# Mutating an antibody Fv against a Bacteroidota acyl-CoA-binding protein

A tyrosine on a helix of the target, an acyl-CoA-binding protein from Bacteroidota, meets all three heavy-chain CDRs of the starting antibody. The site around it includes leucines, lysines and a loop bearing asparagine and phenylalanine. All structures and outcomes here are computed, not measured in any assay.

Target sequence: MELQELFEQAVAGTKTLTEKPDNETLLKLYSLYKQATEGDNAESGPSNPFDFVAKFKHEAWDKLKGTSREEAMEKYIALVNVLKGQ

Starting Fv: VH: QVQLVQSGAEVKKPGASVKVSCKAFGYIFLYHDIHWVRQAPGQGLEWVGWISIIIDLTRYAQKFQGRVTMTRDTSISTAYMELSRLRSDDTAVYYCARGNDRTKGALDSWGQGTMVTVSS VL: DIQMTQSPSSVSASVGDRVTIACQASQYVSNYLNWYQQRPGKAPQLLIYAASNLQSGVPSRFSGSGSGTDFTLTINSLQPEDFATYYCQQGYGPPWTFGGGTKLEIK

This is the structural model for those sequences.
């Protein structure tokens, strides 16, 4: 099975998790998804001090700069597999 | 194709509660926010509140604080807004709308609206 | 809360005209200013985000400008389908407030 197909299955698989991951893990899933589908974060961070969810999402993605799309897919799949094994 | 589908119209008496649902299609529900916006007949748009789907955090307009609850069920890609102790001036169309990081939080997809009528 | 003031509240114009609509925030909102179109009986639709970016599928006759507190929406060469009410909204922080709307009537 090709990496892209495995990644798409992992994305769909997050709907079937039996337990809700904590917020740190959910942000990690988000950031790996963005890195895998869009590459390095080229966006300016939010300048607004009151939108801290947007800030956390931006920071999580920004930390993945330099990670290839393929590596991000692999990490995403691995994280979903761990969460399903719980 | 991104789509938000809302529950049907409601007629309520003053003092009752209403719960409106908003089911998402065509995108990853977990990764986008949902806003609720209302519009009284002949009036403008009024922001009611917002829920971050990914971390289940809510913010409400001050006038609704204590009367509104926004929730979501990620297993069925559905957001909810419940408004209690209804008054006649709560009569409005209630919209859900998706906030998108690509549009810097702008509301890039809207539900069809749910008419809530509060009459004695 | 950040108050959003739109002007004018209504305008009548002819097909082919150019129309501008102003929106002013009571506090600094950077470029976090969005414009929506609402046709009668329909849900609003996003036209412009972050002051000047056209949403996908929006005709190029629509444009937005401004930053900080003062913003404009411009519609060049009005078409019959542009008959609608237009709303600005600040996206800077909660509550994410809307302007009062501008009703555009086509003569």
């Amino acid at each position: 099975m090709e990496l892209q197909e495995l990644f798409e299955q992992a994305v769909a698989g997050t709907k079937t998790l039996t337990e809700k991951p904590d917020n740190e893990t959910l942000l990690k899933l988000y950031s790996l998804y963005k890195q895998a589908t869009e590459g390095d974060n080229a966006e300016s961070g939010p300048s607004n001090p009151f939108d801290f969810v947007a800030k956390f999402k931006h920071e999580a993605w920004d930390k993945l700069k330099g990670t290839s799309r393929e590596e991000a897919m692999e990490k995403y799949i691995a994280l979903v597999n761990v969460l399903k094994g719980q | 194709q991104v789509q938000l589908v809302q529950s049907g119209a409601e007629v309520k008496k003053p003092g009752a509660s209403v719960k409106v649902s908003c089911k998402a299609f065509g995108y990853i529900f977990l990764y986008h926010d949902i806003h609720w916006v209302r519009q009284a007949p002949g009036q403008g748009l009024e922001w009611v509140g917002w829920i971050s789907i990914i971390i289940d955090l809510t913010r409400y307009a001050q006038k609704f604080q204590g009367r509104v609850t926004m929730t979501r069920d990620t297993s069925i890609s559905t957001a909810y807004m419940e408004l209690s102790r209804l008054r006649s001036d709560d009569t409005a169309v209630y919209y859900c709308a998706r906030g998108n990081d690509r549009t810097k939080g702008a509301l890039d997809s809207w539900g069809q609206g749910t008419m809530v009528t509060v009459s004695s | 809360d950040i108050q959003m003031t739109q002007s004018p509240s209504s305008v009548s114009a002819s097909v082919g005209d150019r129309v501008t609509i102003a929106c002013q925030a009571s506090q600094y909102v950077s470029n976090y200013l969005n414009w929506y179109q609402q046709r009668p009986g329909k849900a609003p639709q996003l036209l412009i985000y972050a002051a000047s970016n056209l949403q996908s599928g929006v005709p190029s006759r629509f444009s937005g400008s401004g930053s900080g507190t003062d913003f404009t929406l411009t519609i060049n060469s009005l078409q019959p389908e542009d008959f609608a009410t237009y709303y600005c909204q600040q996206g800077y922080g909660p509550p994410w407030t809307f302007g009062g709307g501008t009703k555009l009537e086509i003569k």

Antibody residues carry the prefix H: (heavy) or L: (light), and target residues have none. Numbering is sequential along each chain.

Trial 1. Versus the starting design, the H:I28→L variant is probably the weaker binder. In CDR-H1, H:I28 rests against V11 and Y33. With leucine, the complex cannot be modelled reliably, so a preference for branching near the backbone is only a guess. Isoleucine stays.

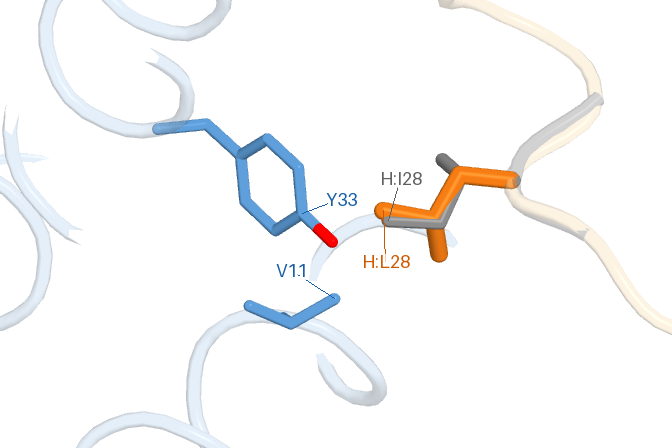
H:I28→L overlaid on the earlier pose, with the old side chain gray, the new one orange, and target residues V11 and Y33 blue. Only one of the repeated predictions is pictured each time, with dashes for its possible hydrogen bonds; only those that persist from model to model count as bonds in the text.

Trial 2. H:R59→W + L:G93→S is expected to weaken binding. H:R59 in CDR-H2 makes no lasting target contact, and L:G93 in CDR-L3 only grazes N48. The variant has no dependable structure to explain the loss, and both mutations are dropped.

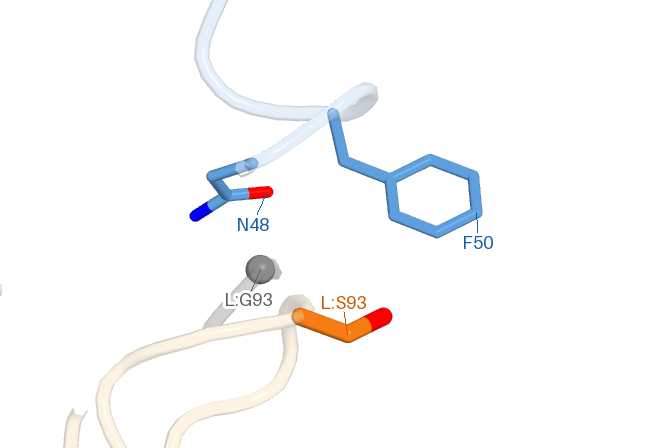
L:G93→S with target residues N48 and F50.

Trial 3. The H:I28→V + H:I55→L form is predicted to grip the target more tightly. Valine still meets V11 and Y33, while leucine in CDR-H2 keeps N23 and V53. Elsewhere, H:R102 no longer sits near the similarly charged K34. Better fit or reduced repulsion may contribute, but neither mutation can be credited alone. Both are carried forward.

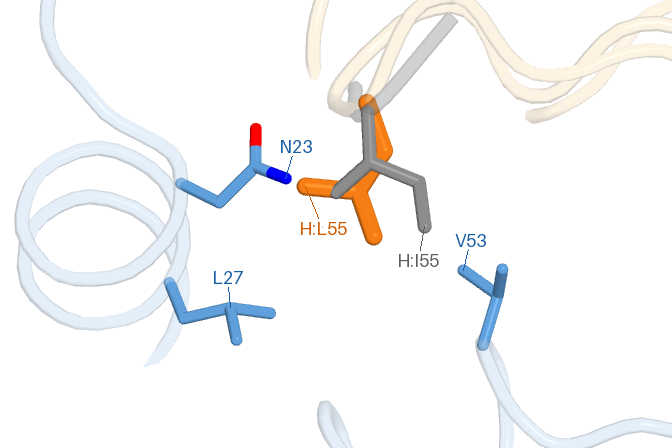
H:I55→L with target residues N23, L27 and V53.

Trial 4. For predicted binding, H:S52→G + H:D101→F is strongly detrimental. H:S52 in CDR-H2 touches V53, while H:D101 in CDR-H3 hydrogen-bonds to Y30 and forms a salt bridge with K57. Phenylalanine can make neither bond, a plausible cost, though the variant's placement is uncertain and glycine may share the blame. Neither is kept.

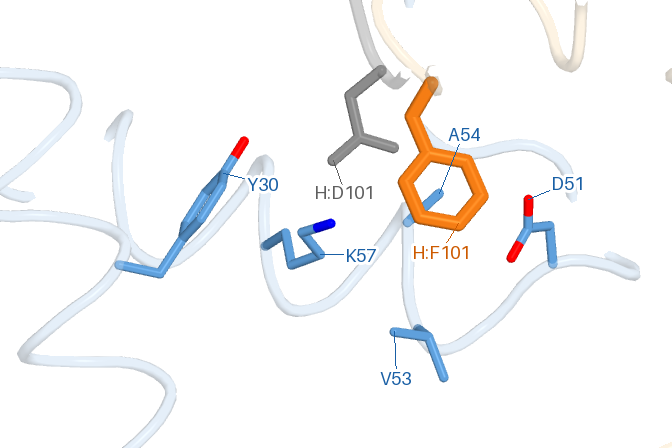
H:D101→F overlaid on the earlier pose, with target residues including Y30, D51 and K57.

Trial 5. The computed effect of H:I54→L on binding is strongly positive. This CDR-H2 isoleucine lies against L26 and Y30, and leucine reaches L27 as well. The two are the same size, so moving the branch outward probably suits this nonpolar helix surface. L:Y92 also gains contact with N48, while H:S52 eases away from V53. This becomes the best design so far.

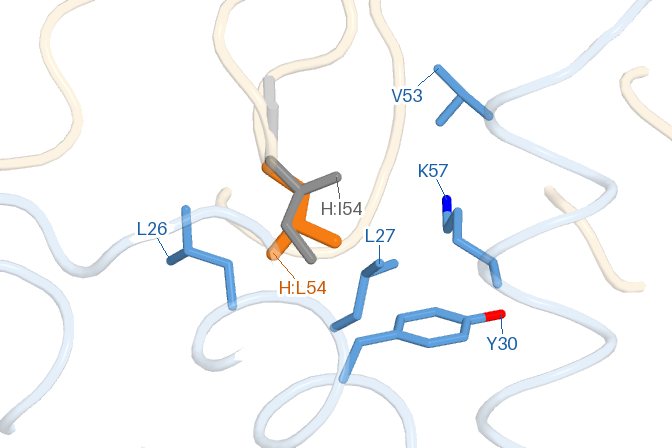
H:I54→L with target residues including L26, L27 and Y30.

Trial 6. Introducing H:S52→M + L:S30→N greatly decreases predicted affinity. Methionine presses against V53 and K57, where serine only brushed V53, but H:L55 loses its own V53 contact, suggesting crowding. In CDR-L1, asparagine gives up a faint contact with S47. A new hydrogen bond from H:S77 to K15 evidently does not compensate, and the pair is discarded.

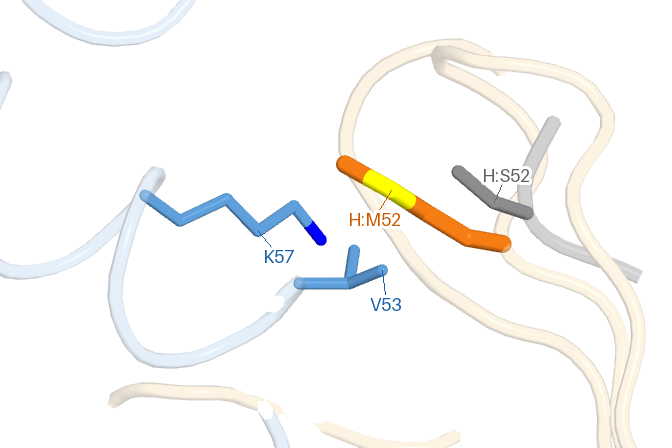
H:S52→M with target residues V53 and K57.

Trial 7. Versus the best design so far, the H:Y31→R + H:D101→G variant is probably a far weaker binder. H:Y31 in CDR-H1 nestles among L29, Y30, Y33 and Y76 and hydrogen-bonds to Y76. Arginine would bring charge into this largely aromatic pocket, while glycine would remove the aspartate's bonds to Y30 and K57. Either could hurt, and no reliable structure emerges. Both are rejected.

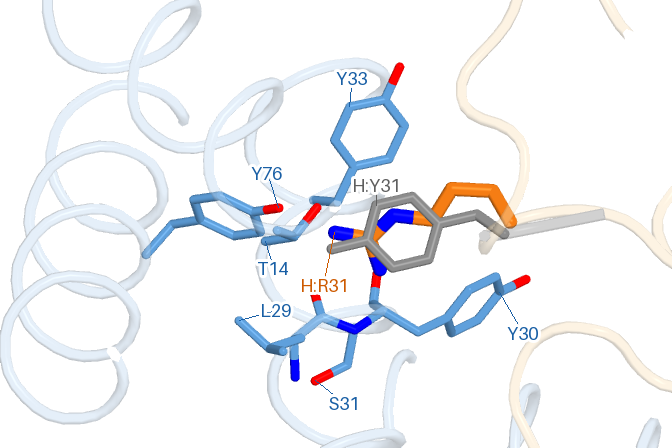
H:Y31→R overlaid on the earlier pose, with target residues including L29, Y30, Y33 and Y76.

Trial 8. H:Y31→V is expected to weaken binding severely. Valine still touches Y30 and Y33 but loses L29 and Y76, including the hydrogen bond. Being nonpolar seems insufficient when the side chain is too short to fill the pocket. Tyrosine stays.

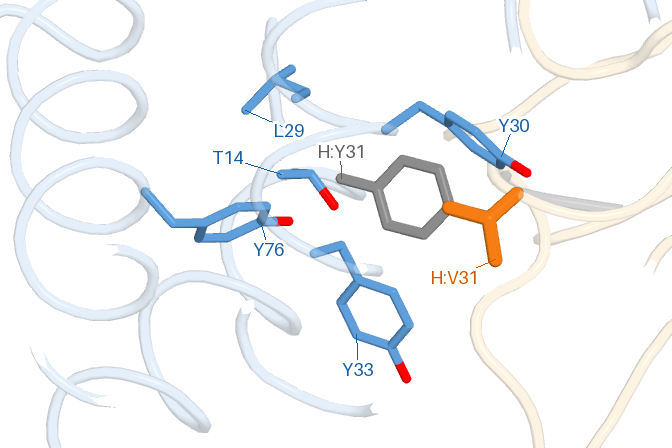
H:Y31→V with target residues T14, L29, Y30, Y33 and Y76.

Trial 9. The H:D56→I + L:W96→L form is predicted to grip less tightly. Isoleucine in CDR-H2 settles against K20, which aspartate only skimmed, and leucine in CDR-L3 trades a marginal D51 contact for F50. H:W50 gains contact with D51, but H:D33 also approaches that like charge. Meanwhile H:D101 switches its salt bridge from K57 to K34, and L:Y92 lets go of N48. These disruptions probably outweigh the added packing, and the pair is dropped.

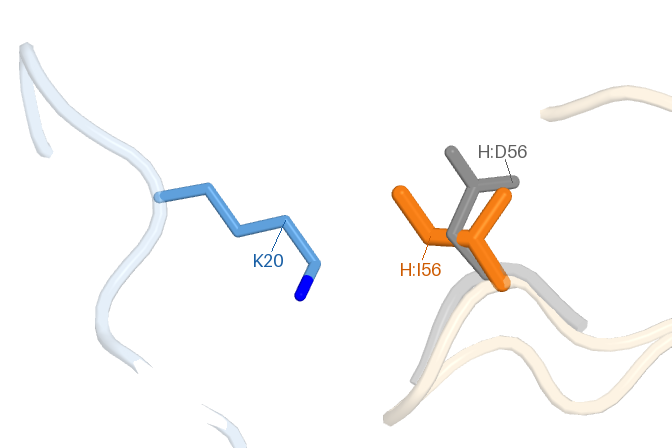
H:D56→I with target residue K20.

Trial 10. For modelled binding, L:G91→N is beneficial. Glycine in CDR-L3 scarcely reaches N48, whereas asparagine makes a backbone hydrogen bond to it. K57 also gains a backbone hydrogen bond from H:Y31 and contact with H:L54. Replacing a flexible glycine may steady the loop in a useful shape. The mutation is kept.

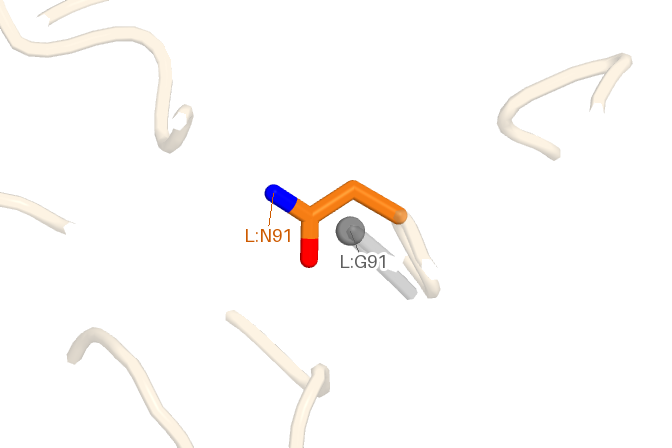
L:G91→N, with no target residue near enough to draw.

Trial 11. The predicted effect of H:D101→I on binding is negative. Isoleucine lies against K57 and H58 but forfeits the Y30 hydrogen bond and the K57 salt bridge. Although H:L54 picks up L27, nonpolar contact appears a poor substitute for a carboxylate paired with a hydroxyl and a positive charge. Aspartate stays.

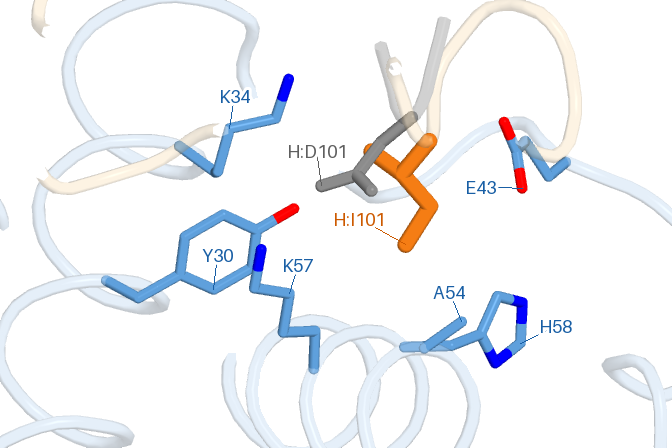
H:D101→I with target residues including Y30, K57 and H58.

Trial 12. Introducing H:Y31→F leaves predicted affinity about the same. Phenylalanine retains L29, Y30, Y33, Y76 and the backbone bond to K57, losing the hydrogen bond to Y76. Elsewhere, L:P94 gains contact with F50. Set beside the valine result, this suggests that the ring matters more than its hydroxyl. The design keeps tyrosine.

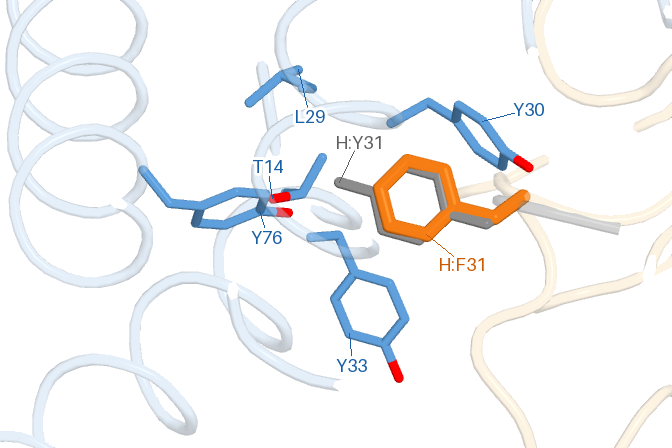
H:Y31→F with target residues T14, L29, Y30, Y33 and Y76.

Trial 13. Versus the best design so far, the H:L54→I variant is probably the weaker binder. Isoleucine holds L26 and Y30 but loses K57. In trial 5 leucine's extra partner was L27, so its advantage seems to lie in shape and reach more than in any particular contact. Leucine stays.

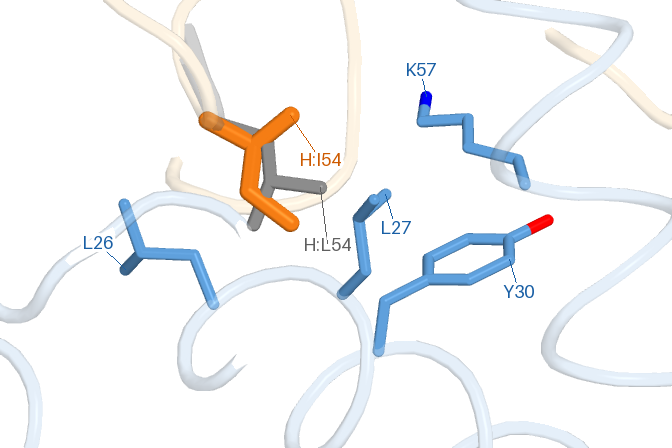
H:L54→I with target residues L26, L27, Y30 and K57.

Trial 14. L:V29→I is expected to leave binding essentially as is. Neither side chain at this CDR-L1 position consistently meets the target, which probably explains why an extra carbon matters little. Valine is retained.

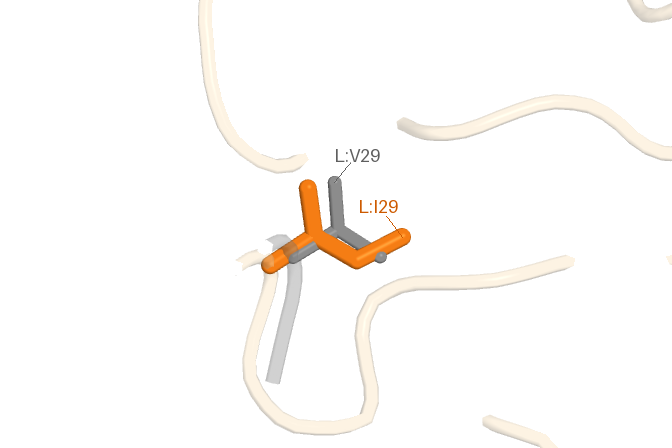
L:V29→I, with no target residue near enough to draw.

Trial 15. The L:Y92→L form is computed to grip less tightly. This CDR-L3 tyrosine spans N48, P49 and F50. Leucine keeps the backbone bond to N48 but rests only against F50, and neighbouring L:N91 loses its own bond to N48. A broad ring seems to cover this target loop better, and tyrosine stays.

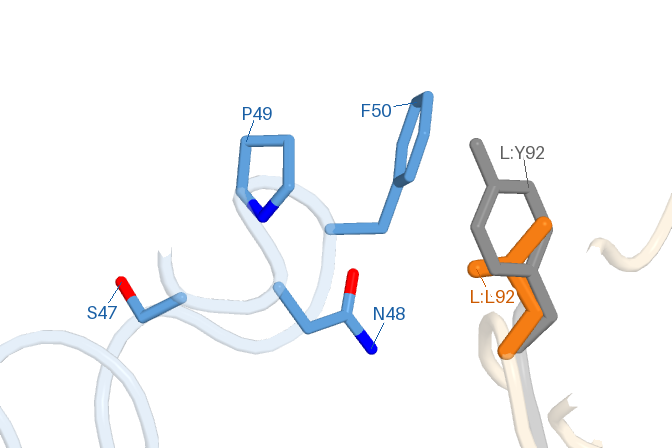
L:Y92→L with target residues S47, N48, P49 and F50.

Trial 16. For predicted binding, H:K104→R + L:Y32→F is beneficial. Lysine in CDR-H3 hardly reaches E43. Arginine forms a salt bridge with it, lies along E43 and G45, and hydrogen-bonds to the P46 backbone, as suits its broad, donor-rich tip. In CDR-L1, phenylalanine loses tyrosine's hydrogen bond to S47 but extends its packing from N48 to P46 and S47. L:N31 also meets P46. Either mutation could drive the gain, and both are kept.

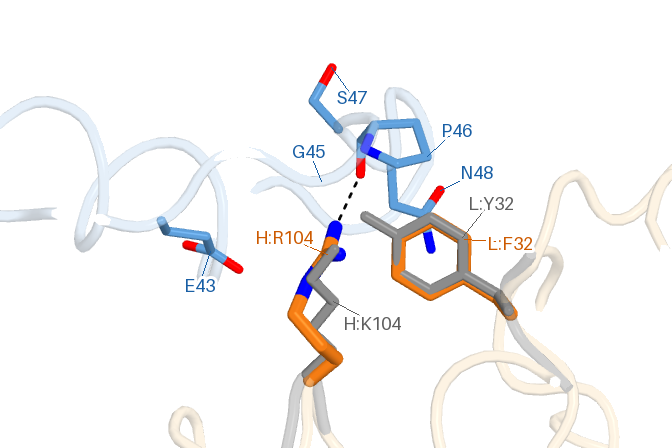
H:K104→R + L:Y32→F with target residues E43, G45, P46, S47 and N48.

The best design overall comes from trial 16 and is predicted to bind far better than the start. It carries H:I28→V + H:I54→L + H:I55→L + H:K104→R + L:Y32→F + L:G91→N.

Final Fv: VH: QVQLVQSGAEVKKPGASVKVSCKAFGYVFLYHDIHWVRQAPGQGLEWVGWISILLDLTRYAQKFQGRVTMTRDTSISTAYMELSRLRSDDTAVYYCARGNDRTRGALDSWGQGTMVTVSS VL: DIQMTQSPSSVSASVGDRVTIACQASQYVSNFLNWYQQRPGKAPQLLIYAASNLQSGVPSRFSGSGSGTDFTLTINSLQPEDFATYYCQQNYGPPWTFGGGTKLEIK

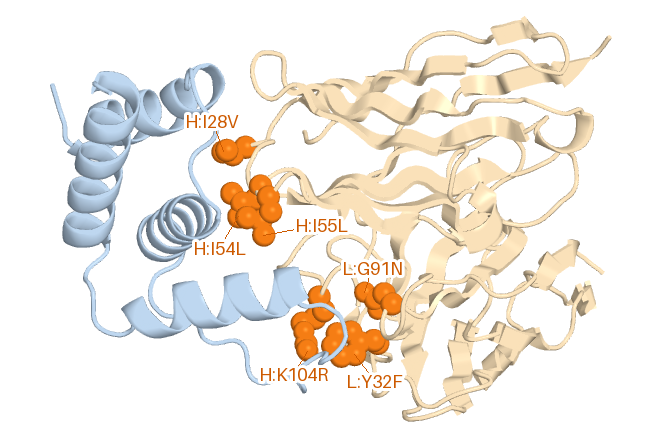
The final complex, with the target pale blue, the binder pale orange, and side chains that differ from the start as orange spheres.

On the target's helices, the predictions favor an aromatic ring at H:31 for the pocket of L29, Y30, Y33 and Y76, leucine at H:54 against L26 and Y30, and aspartate at H:101 to engage Y30 and K57. Valine at H:28 and leucine at H:55 are favored as a pair. Along the loop from E43 to F50, the predictions prefer asparagine at L:91, tyrosine at L:92, and arginine at H:104 together with phenylalanine at L:32. They argue against a short side chain at H:31, isoleucine at H:54, leucine at H:28 or L:92, and added nonpolar contact that comes at the cost of the polar bonds of H:D101.